The target is a death domain-containing protein from the sponge Amphimedon queenslandica. Its site is a mostly helical surface, where acidic side chains lie among methionines and other greasy or basic residues.

Target sequence: MESHLDSRPSLAELMREVCLTAEWHHIGVMLDLDPDKLNAIHHSTTSVSDKTSDMYKLWLDSKPQATRRQLVEVLESMDLNRKALDYKKYLKGKITSFA

Starting nanobody sequence: QVQLQESGGGLVQAGGSLRLSCAASGSIISINSMGWYRQAPGKQRELVAAIIRTGVAYYANSVKGRFTISRDNAANTVYLQMNSLKPEDTAVYYCNVKVRVSGWVTYDYWGQGTQVTVSS

Modelled complex:
């Protein structure tokens, strides 16, 4: 069950549970995404929500080893502790029914 | 248990440079990230810079281009090179280390703080 953190999130999960605003670009940088592609997203005419979605898609498409744990650790390193905690609580709620 | 030893603070003229260092020791299993926070009198503590295990770094907008964070994973040490210092950089600087204890739990360890004073 700890492997749940080491598994790959879906885009829908990320958009629902890890809502970003001003942070999307910095998080993309910390996930080691291609700077040119992040810049293209930044300069698009889309909403911040669409930019967040595009950044998450880029992550999931370009990093086959993407895990929930990676995102939690990035959030924590950027002092986004409430978002990290809420996401961890959501993930625990998904797996504690068996214990 | 993790103990942090900070060094490198002091008094410097505006435009000058300082280099902070922070060495982590003790029962070190896995350090997720290392970083620096600062707190000026009458203000809330703010994150200045953080660096994760892979070497990717975050900087607050107020210090980008002037400060550089780096880490030596073999020595469990983080450095903050502070160039082009301004009076508004005057603060107590705290080393922070985030250690993963289990898949769900991360602990924060804090240094004692080091004073940086930038005179005009």
């Amino acid at each position: 069950m700890e492997s749940h953190l080491d598994s790959r999130p879906s885009l829908a999960e990320l958009m629902r549970e890890v809502c970003l605003t001003a942070e999307w670009h910095h998080i993309g940088v910390m996930l080691d995404l291609d700077p040119d592609k992040l810049n293209a997203i930044h300069h698009s005419t889309t909403s911040v929500s669409d930019k967040t979605s595009d950044m998450y898609k880029l992550w999931l498409d370009s990093k086959p080893q993407a895990t929930r744990r990676q995102l939690v650790e990035v959030l924590e390193s950027m002092d986004l502790n409430r978002k990290a905690l809420d996401y961890k609580k959501y993930l625990k709620g998904k797996i504690t029914s068996f214990a | 248990q993790v103990q942090l030893q900070e060094s490198g603070g002091g008094l410097v003229q505006a435009g000058g440079s300082l280099r902070l260092s922070c060495a982590a020791s003790g029962s070190i299993i896995s350090i997720n990230s290392m970083g620096w926070y600062r707190q000026a009198p009458g203000k809330q503590r703010e994150l200045v810079a953080a660096i994760i295990r892979t070497g990717v770094a975050y900087y607050a907008n107020s210090v980008k281009g002037r400060f550089t964070i780096s880490r030596d994973n073999a020595a469990n040490t983080v450095y903050l090179q502070m160039n082009s210092l301004k009076p508004e950089d005057t603060a107590v600087y705290y080393c922070n280390v985030k250690v993963r204890v289990s898949g769900w739990v991360t602990y924060d360890y804090w240094g004692q703080g080091t004073q940086v004073t930038v005179s005009s």

Numbering runs sequentially along each chain, without an antibody scheme. The binder's CDR1 meets target Glu73, CDR2 covers the area around target Met30, the framework touches target Met78 and Asp79, and CDR3 reaches from target Glu76 to Lys88 and its neighbors. All structures and binding effects here are computed, not measured.

What happens if I29F and G103D are made together? Binder Ile29 in CDR1 has no lasting target contact, while Gly103 in CDR3 makes backbone hydrogen bonds to target Glu2 and Arg69. The variant is predicted to bind better and becomes the current lead. Asp103 lies against target Leu5 and forms a salt bridge with Arg69. Since Phe29 finds no steady partner, the charge pair is the likelier cause, though neither swap is tested alone.

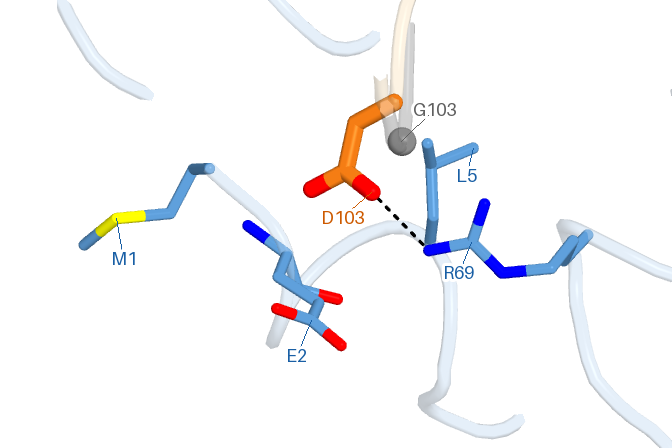
G103D is shown with the old residue in gray, the new side chain in orange, and target Met1, Glu2, Leu5 and Arg69 in blue. Here and below, any dashes link polar atoms that lie close in one sampled model; the discussion ignores those that don't recur across predictions.

How does CDR2 respond to V56L and Y58L? Binder Val56 rests on target Met30 and Asp32, and binder Tyr58 on target His26, Met30 and Met78. Predicted affinity is lower than for the current lead. The leucines keep those partners, but binder Leu47 loses target Met78. Leucine may cover this patch less well than a flat ring, although either swap could be responsible.

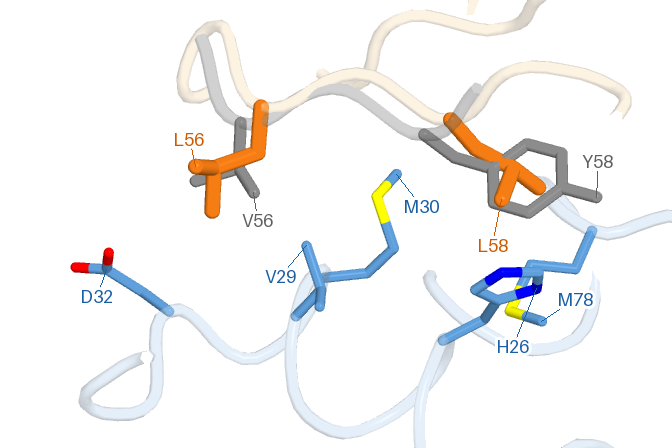
Y58L and V56L appear with target His26, Val29, Met30, Asp32 and Met78.

What about the greasy, branched side chains of N32V and T106I? Binder Asn32 in CDR1 touches target Glu73, and Thr106 in CDR3 hydrogen-bonds to target Glu76. The pair is computed to be strongly unfavorable. The binder shifts, Val32 only grazes the target, and Ile106 meets target Glu76 without the hydrogen bond. Placing nonpolar groups against these carboxylates is probably costly.

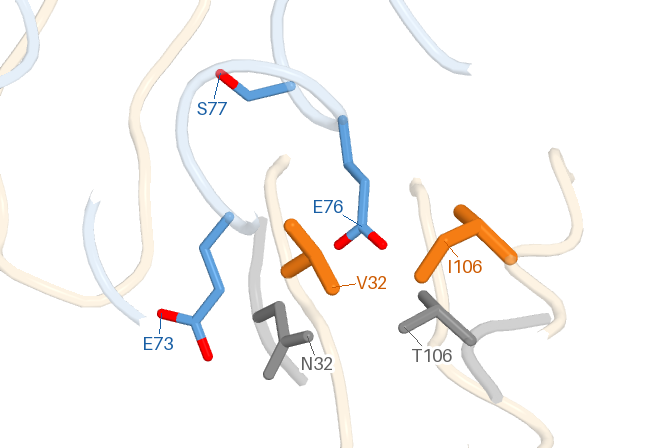
N32V and T106I are drawn beside target Glu73, Glu76 and Ser77.

What would you expect from Y58H with T106W? Binder Tyr58 covers target His26, Met30 and Met78, while binder Thr106 bonds to target Glu76. This variant is expected to be a far weaker binder. It cannot be placed reliably on the target, so its contacts are unknown. A smaller ring at 58 or crowding at 106 could each contribute.

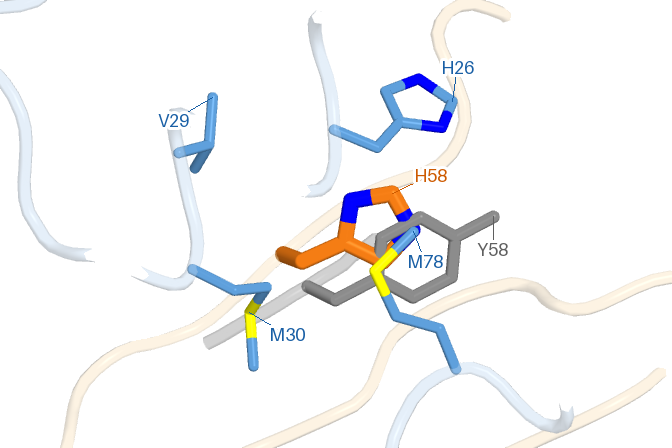
Y58H is shown with target His26, Val29, Met30 and Met78.

Where does moving a negative charge, through N32E and D103A, leave the design? Binder Asn32 touches target Glu73, and binder Asp103 meets target Leu5 and pairs with Arg69. The swaps are expected to hurt. Glu32 brings its charge close to target Glu73 and Glu76, while Ala103 gives up the salt bridge. Added repulsion and lost attraction are both plausible causes.

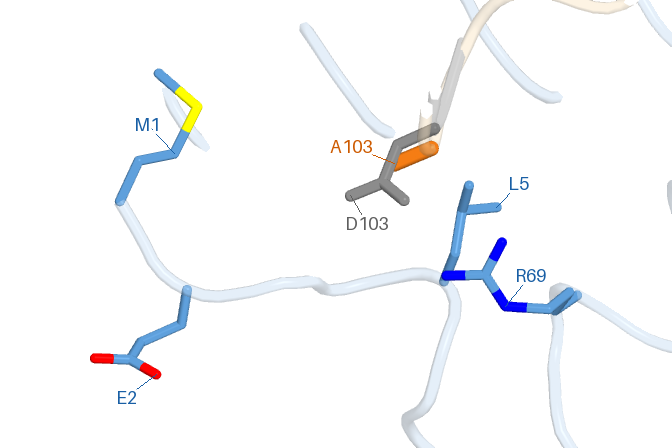
D103A appears beside target Met1, Glu2, Leu5 and Arg69.

What if CDR3 takes on glutamates with K98E and W104E? Binder Lys98 lies against target Glu76 and Ser77. Binder Trp104 nestles among target Leu5, Lys88, Leu91 and Lys92, with a backbone hydrogen bond to Lys88. Predicted affinity is much lower, and no trustworthy bound arrangement emerges. Presumably Glu98 is repelled by the acidic surface, and Glu104 cannot replace a broad ring, even with lysines nearby.

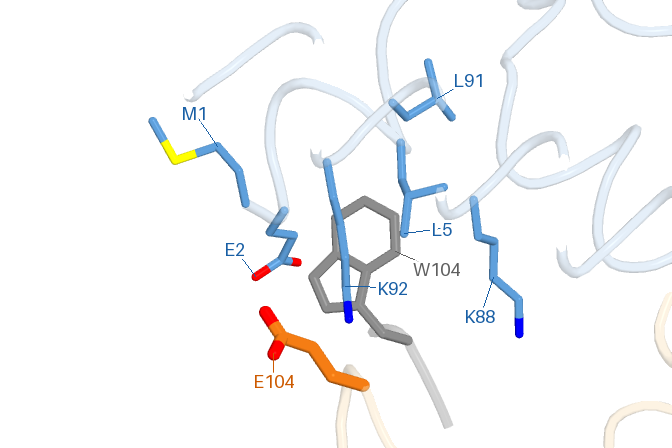
W104E is overlaid on the earlier design's pose, with target Leu5, Lys88, Leu91 and Lys92 among the residues drawn.

How do Y59F and T106Y fare? Binder Tyr59 in CDR2 just brushes target His26, whereas binder Thr106 hydrogen-bonds to target Glu76. The design is predicted to bind far worse. Phe59 has no stable contact, and Tyr106 leans on target Glu76 but bonds to target Asn81 instead. Every replacement of Thr106 has come with a large loss, suggesting that a small hydroxyl side chain suits this spot, though each had a companion swap.

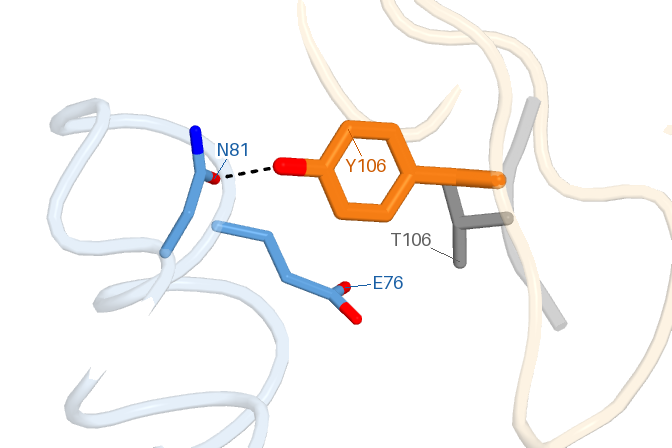
T106Y is drawn with target Glu76 and Asn81.

What does I52P do on its own? Binder Ile52 in CDR2 makes only glancing contact with target Met30 and Ser77. The swap is computed to be unfavorable. Pro52 settles against target Met30 and binder Ser33 gains a hydrogen bond to target Ser77, so the contacts do not explain the loss. Proline's constrained backbone may strain the loop.

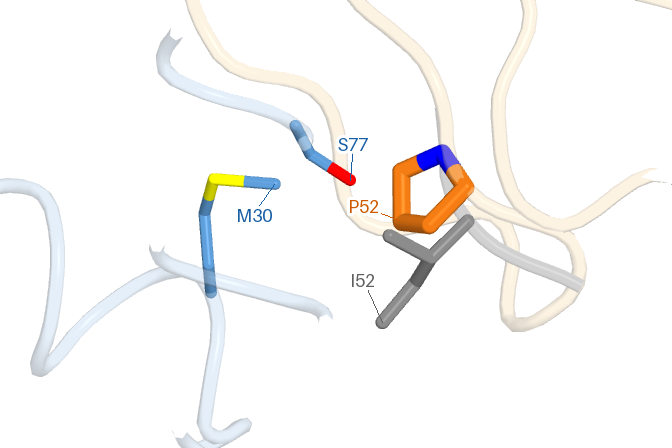
I52P is shown near target Met30 and Ser77.

And S33N together with W104F? Binder Ser33 in CDR1 skims target Ser77, while binder Trp104 occupies the patch around target Leu5, Lys88 and Leu91. The result is expected to be a weaker binder. Asn33 bonds to the backbone of target Glu73, but binder Asn32 loses touch with that residue. Phe104 stays in the patch and reaches target Ile95, yet lacks the backbone hydrogen bond to Lys88. Tryptophan's size and polar ring nitrogen may matter, although the swaps cannot be separated.

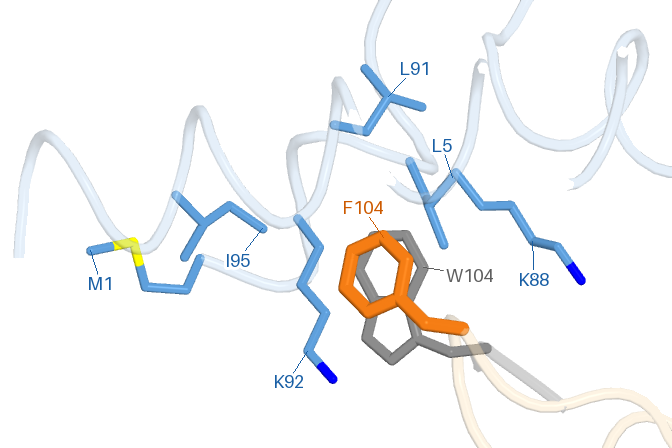
W104F appears among target Met1, Leu5, Lys88, Leu91, Lys92 and Ile95.

What follows when K98Q alone removes a positive charge? Binder Lys98 sits against target Glu76 and Ser77. Predicted affinity is far lower, and the model finds no dependable way to seat the variant. Lys98 makes no salt bridge in the current lead, but its charge probably complements the acidic surroundings.

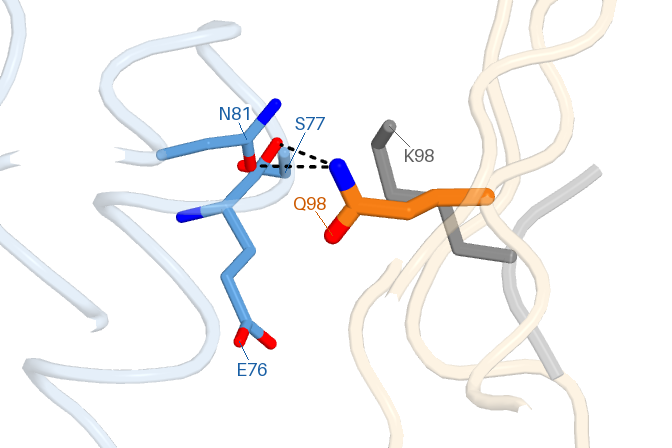
K98Q is drawn beside target Glu76, Ser77 and Asn81.

How about Y59S with K98N? Binder Tyr59 lightly meets target His26, and binder Lys98 again starts on target Glu76 and Ser77. These swaps are expected to hurt greatly. Ser59 holds no regular contact, Asn98 scarcely reaches target Glu76, and framework Tyr37 loses its hydrogen bond to target Asp79. New hydrogen bonds elsewhere do not compensate, which fits a need for lysine's length or charge.

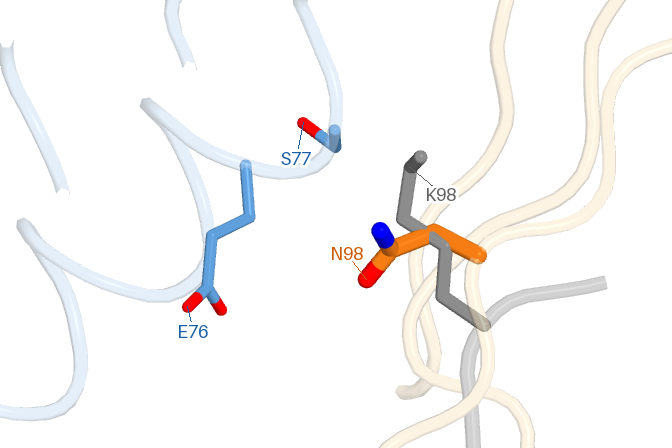
K98N is shown with target Glu76 and Ser77.

What comes of shifting a side chain's branch point with I52L? Binder Ile52 only just reaches target Met30 and Ser77. The swap is computed to be favorable and joins the current lead. Leu52 now rests properly on target Met30. Proline gained that contact too, so leucine's advantage may lie in making it without restricting the backbone.

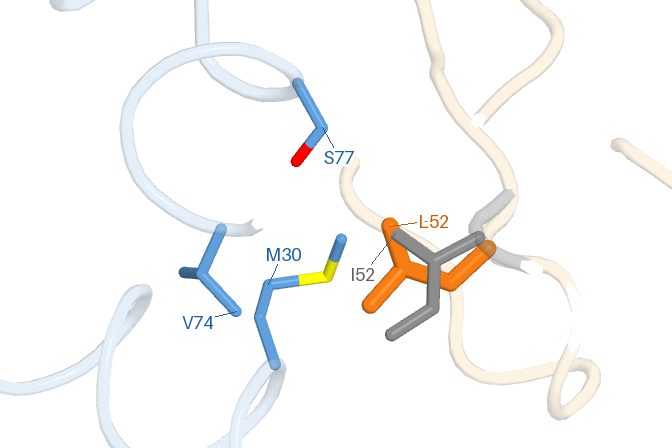
I52L appears with target Met30, Val74 and Ser77.

What does an aromatic ring do in V56Y? Binder Val56 contacts target Met30 and Asp32. The variant is predicted to bind worse than the current lead. Tyr56 keeps both partners and adds a hydrogen bond to Asp32, so the contacts leave the result unexplained. The ring may simply be too bulky here.

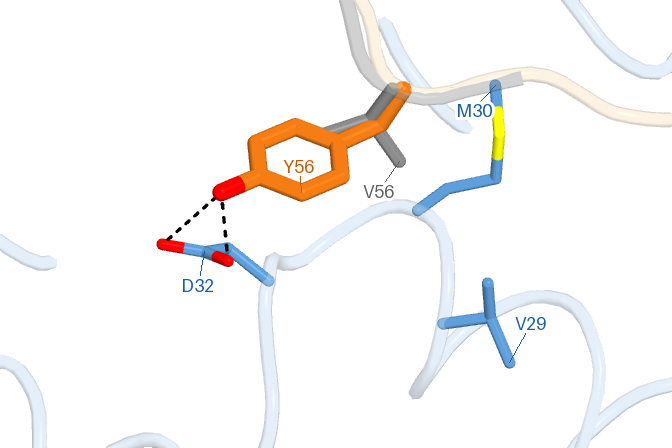
V56Y is drawn near target Val29, Met30 and Asp32.

Which way does L52V go? Binder Leu52 lies on target Met30. With valine, predicted affinity is lower. Val52 still touches Met30 and binder Val56 picks up target Val29, but binder Thr106 sits less snugly on target Glu76. Perhaps the shorter side chain needs a small adjustment that loosens the interface elsewhere.

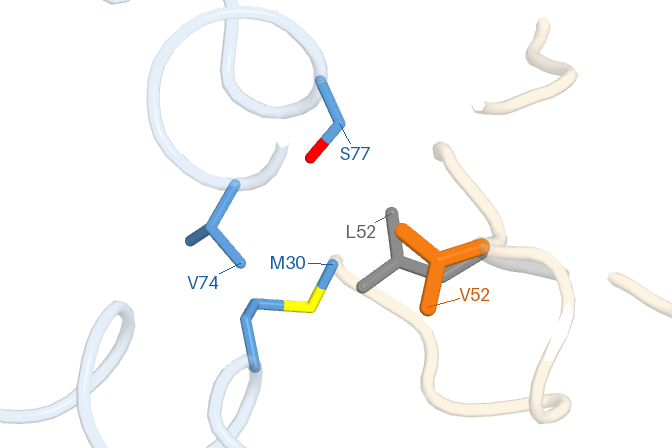
L52V is shown beside target Met30, Val74 and Ser77.

What do A57S and Y59K bring to CDR2? Binder Ala57 grazes target Val29 and Met30, as binder Tyr59 does target His26. Predicted affinity is essentially unchanged, and the current lead stays. Ser57 keeps the same faint contacts and Lys59 finds no lasting partner, so both probably lie at the rim. This also hints that the earlier losses involving position 59 came from the accompanying swaps.

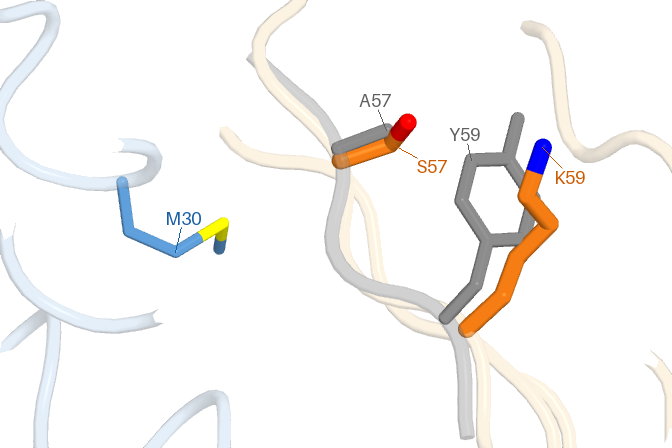
A57S and Y59K appear with target Met30.

How is an acid received in A57E? Binder Ala57 has only its light contact with target Val29 and Met30. The swap is computed to be highly unfavorable. Glu57 hardly meets Met30 and binder Asn61 gains a hydrogen bond to target His26, neither of which accounts for so large a loss. Since serine was tolerated, size or charge may be at fault, possibly through repulsion from target Asp32.

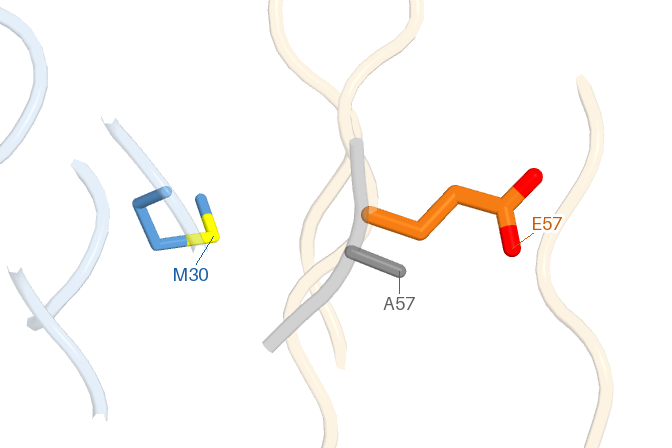
A57E is drawn next to target Met30.

What happens with the polar pair N32H and V56N? In the current lead, binder Asn32 hydrogen-bonds to target Glu73, and binder Val56 rests on target Met30 and Asp32. The variant is expected to be a stronger binder, and both swaps are kept. Binder His32 stays against target Glu73 and bonds to Glu76, while Asn56 retains valine's partners and bonds to target Asp32. Tyrosine made that bond too, so asparagine's compactness may matter, but this trial cannot divide the credit.

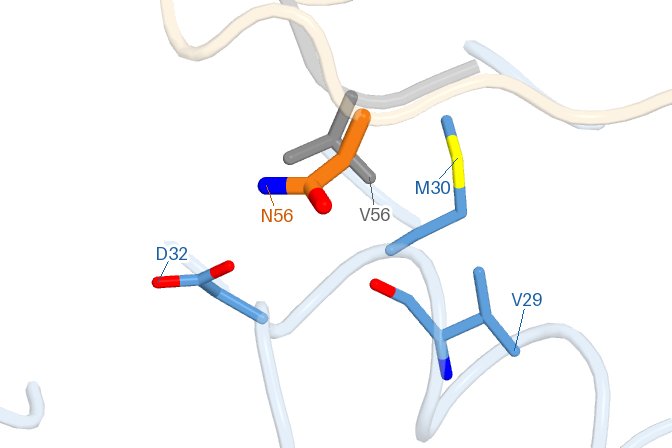
V56N is shown with target Val29, Met30 and Asp32.

The best design overall carries I29F, N32H, I52L, V56N and G103D, and it is predicted to bind far better than the starting nanobody.

Final sequence: QVQLQESGGGLVQAGGSLRLSCAASGSIFSIHSMGWYRQAPGKQRELVAAILRTGNAYYANSVKGRFTISRDNAANTVYLQMNSLKPEDTAVYYCNVKVRVSDWVTYDYWGQGTQVTVSS

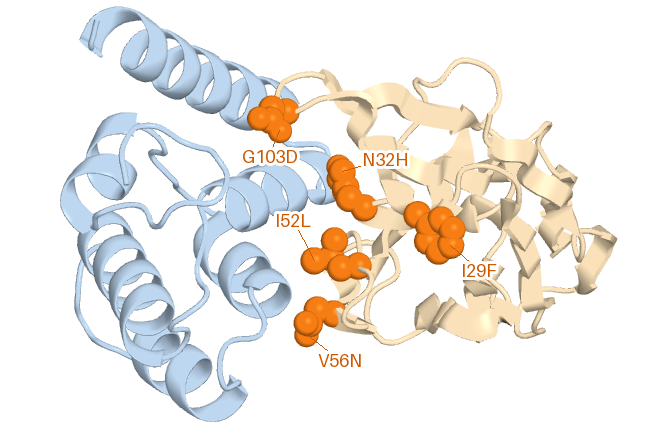
The whole final complex has the target in pale blue and the binder in pale orange, with side chains that differ from the start as orange spheres.

So what does this target want from a binder? Along the acidic stretch from target Glu73 to Asp79, the predictions favor positive charges and hydrogen-bond donors. Binder Lys98 has the clearest support, alongside a small hydroxyl at 106 and a polar residue such as histidine at 32. Binder Arg100 pairs with target Glu73 and binder Tyr37 bonds to target Asp79, although neither is varied.

Around target Met30, the predictions favor leucine at binder position 52, a compact residue such as asparagine at 56, a small neutral one at 57 and probably tyrosine at 58. In CDR3, they favor tryptophan at 104 for the patch around target Leu91, and aspartate at 103 opposite target Arg69. Apart from positions 52, 56, 57 and 98, these preferences rest entirely on paired swaps.

The predictions argue against acids at binder positions 32, 57, 98 and 104, neutral amides at 98, greasy or large side chains at 106, proline or valine at 52, and tyrosine at 56. An added hydrogen bond seems to raise predicted affinity only when the side chain's size and charge also suit its place.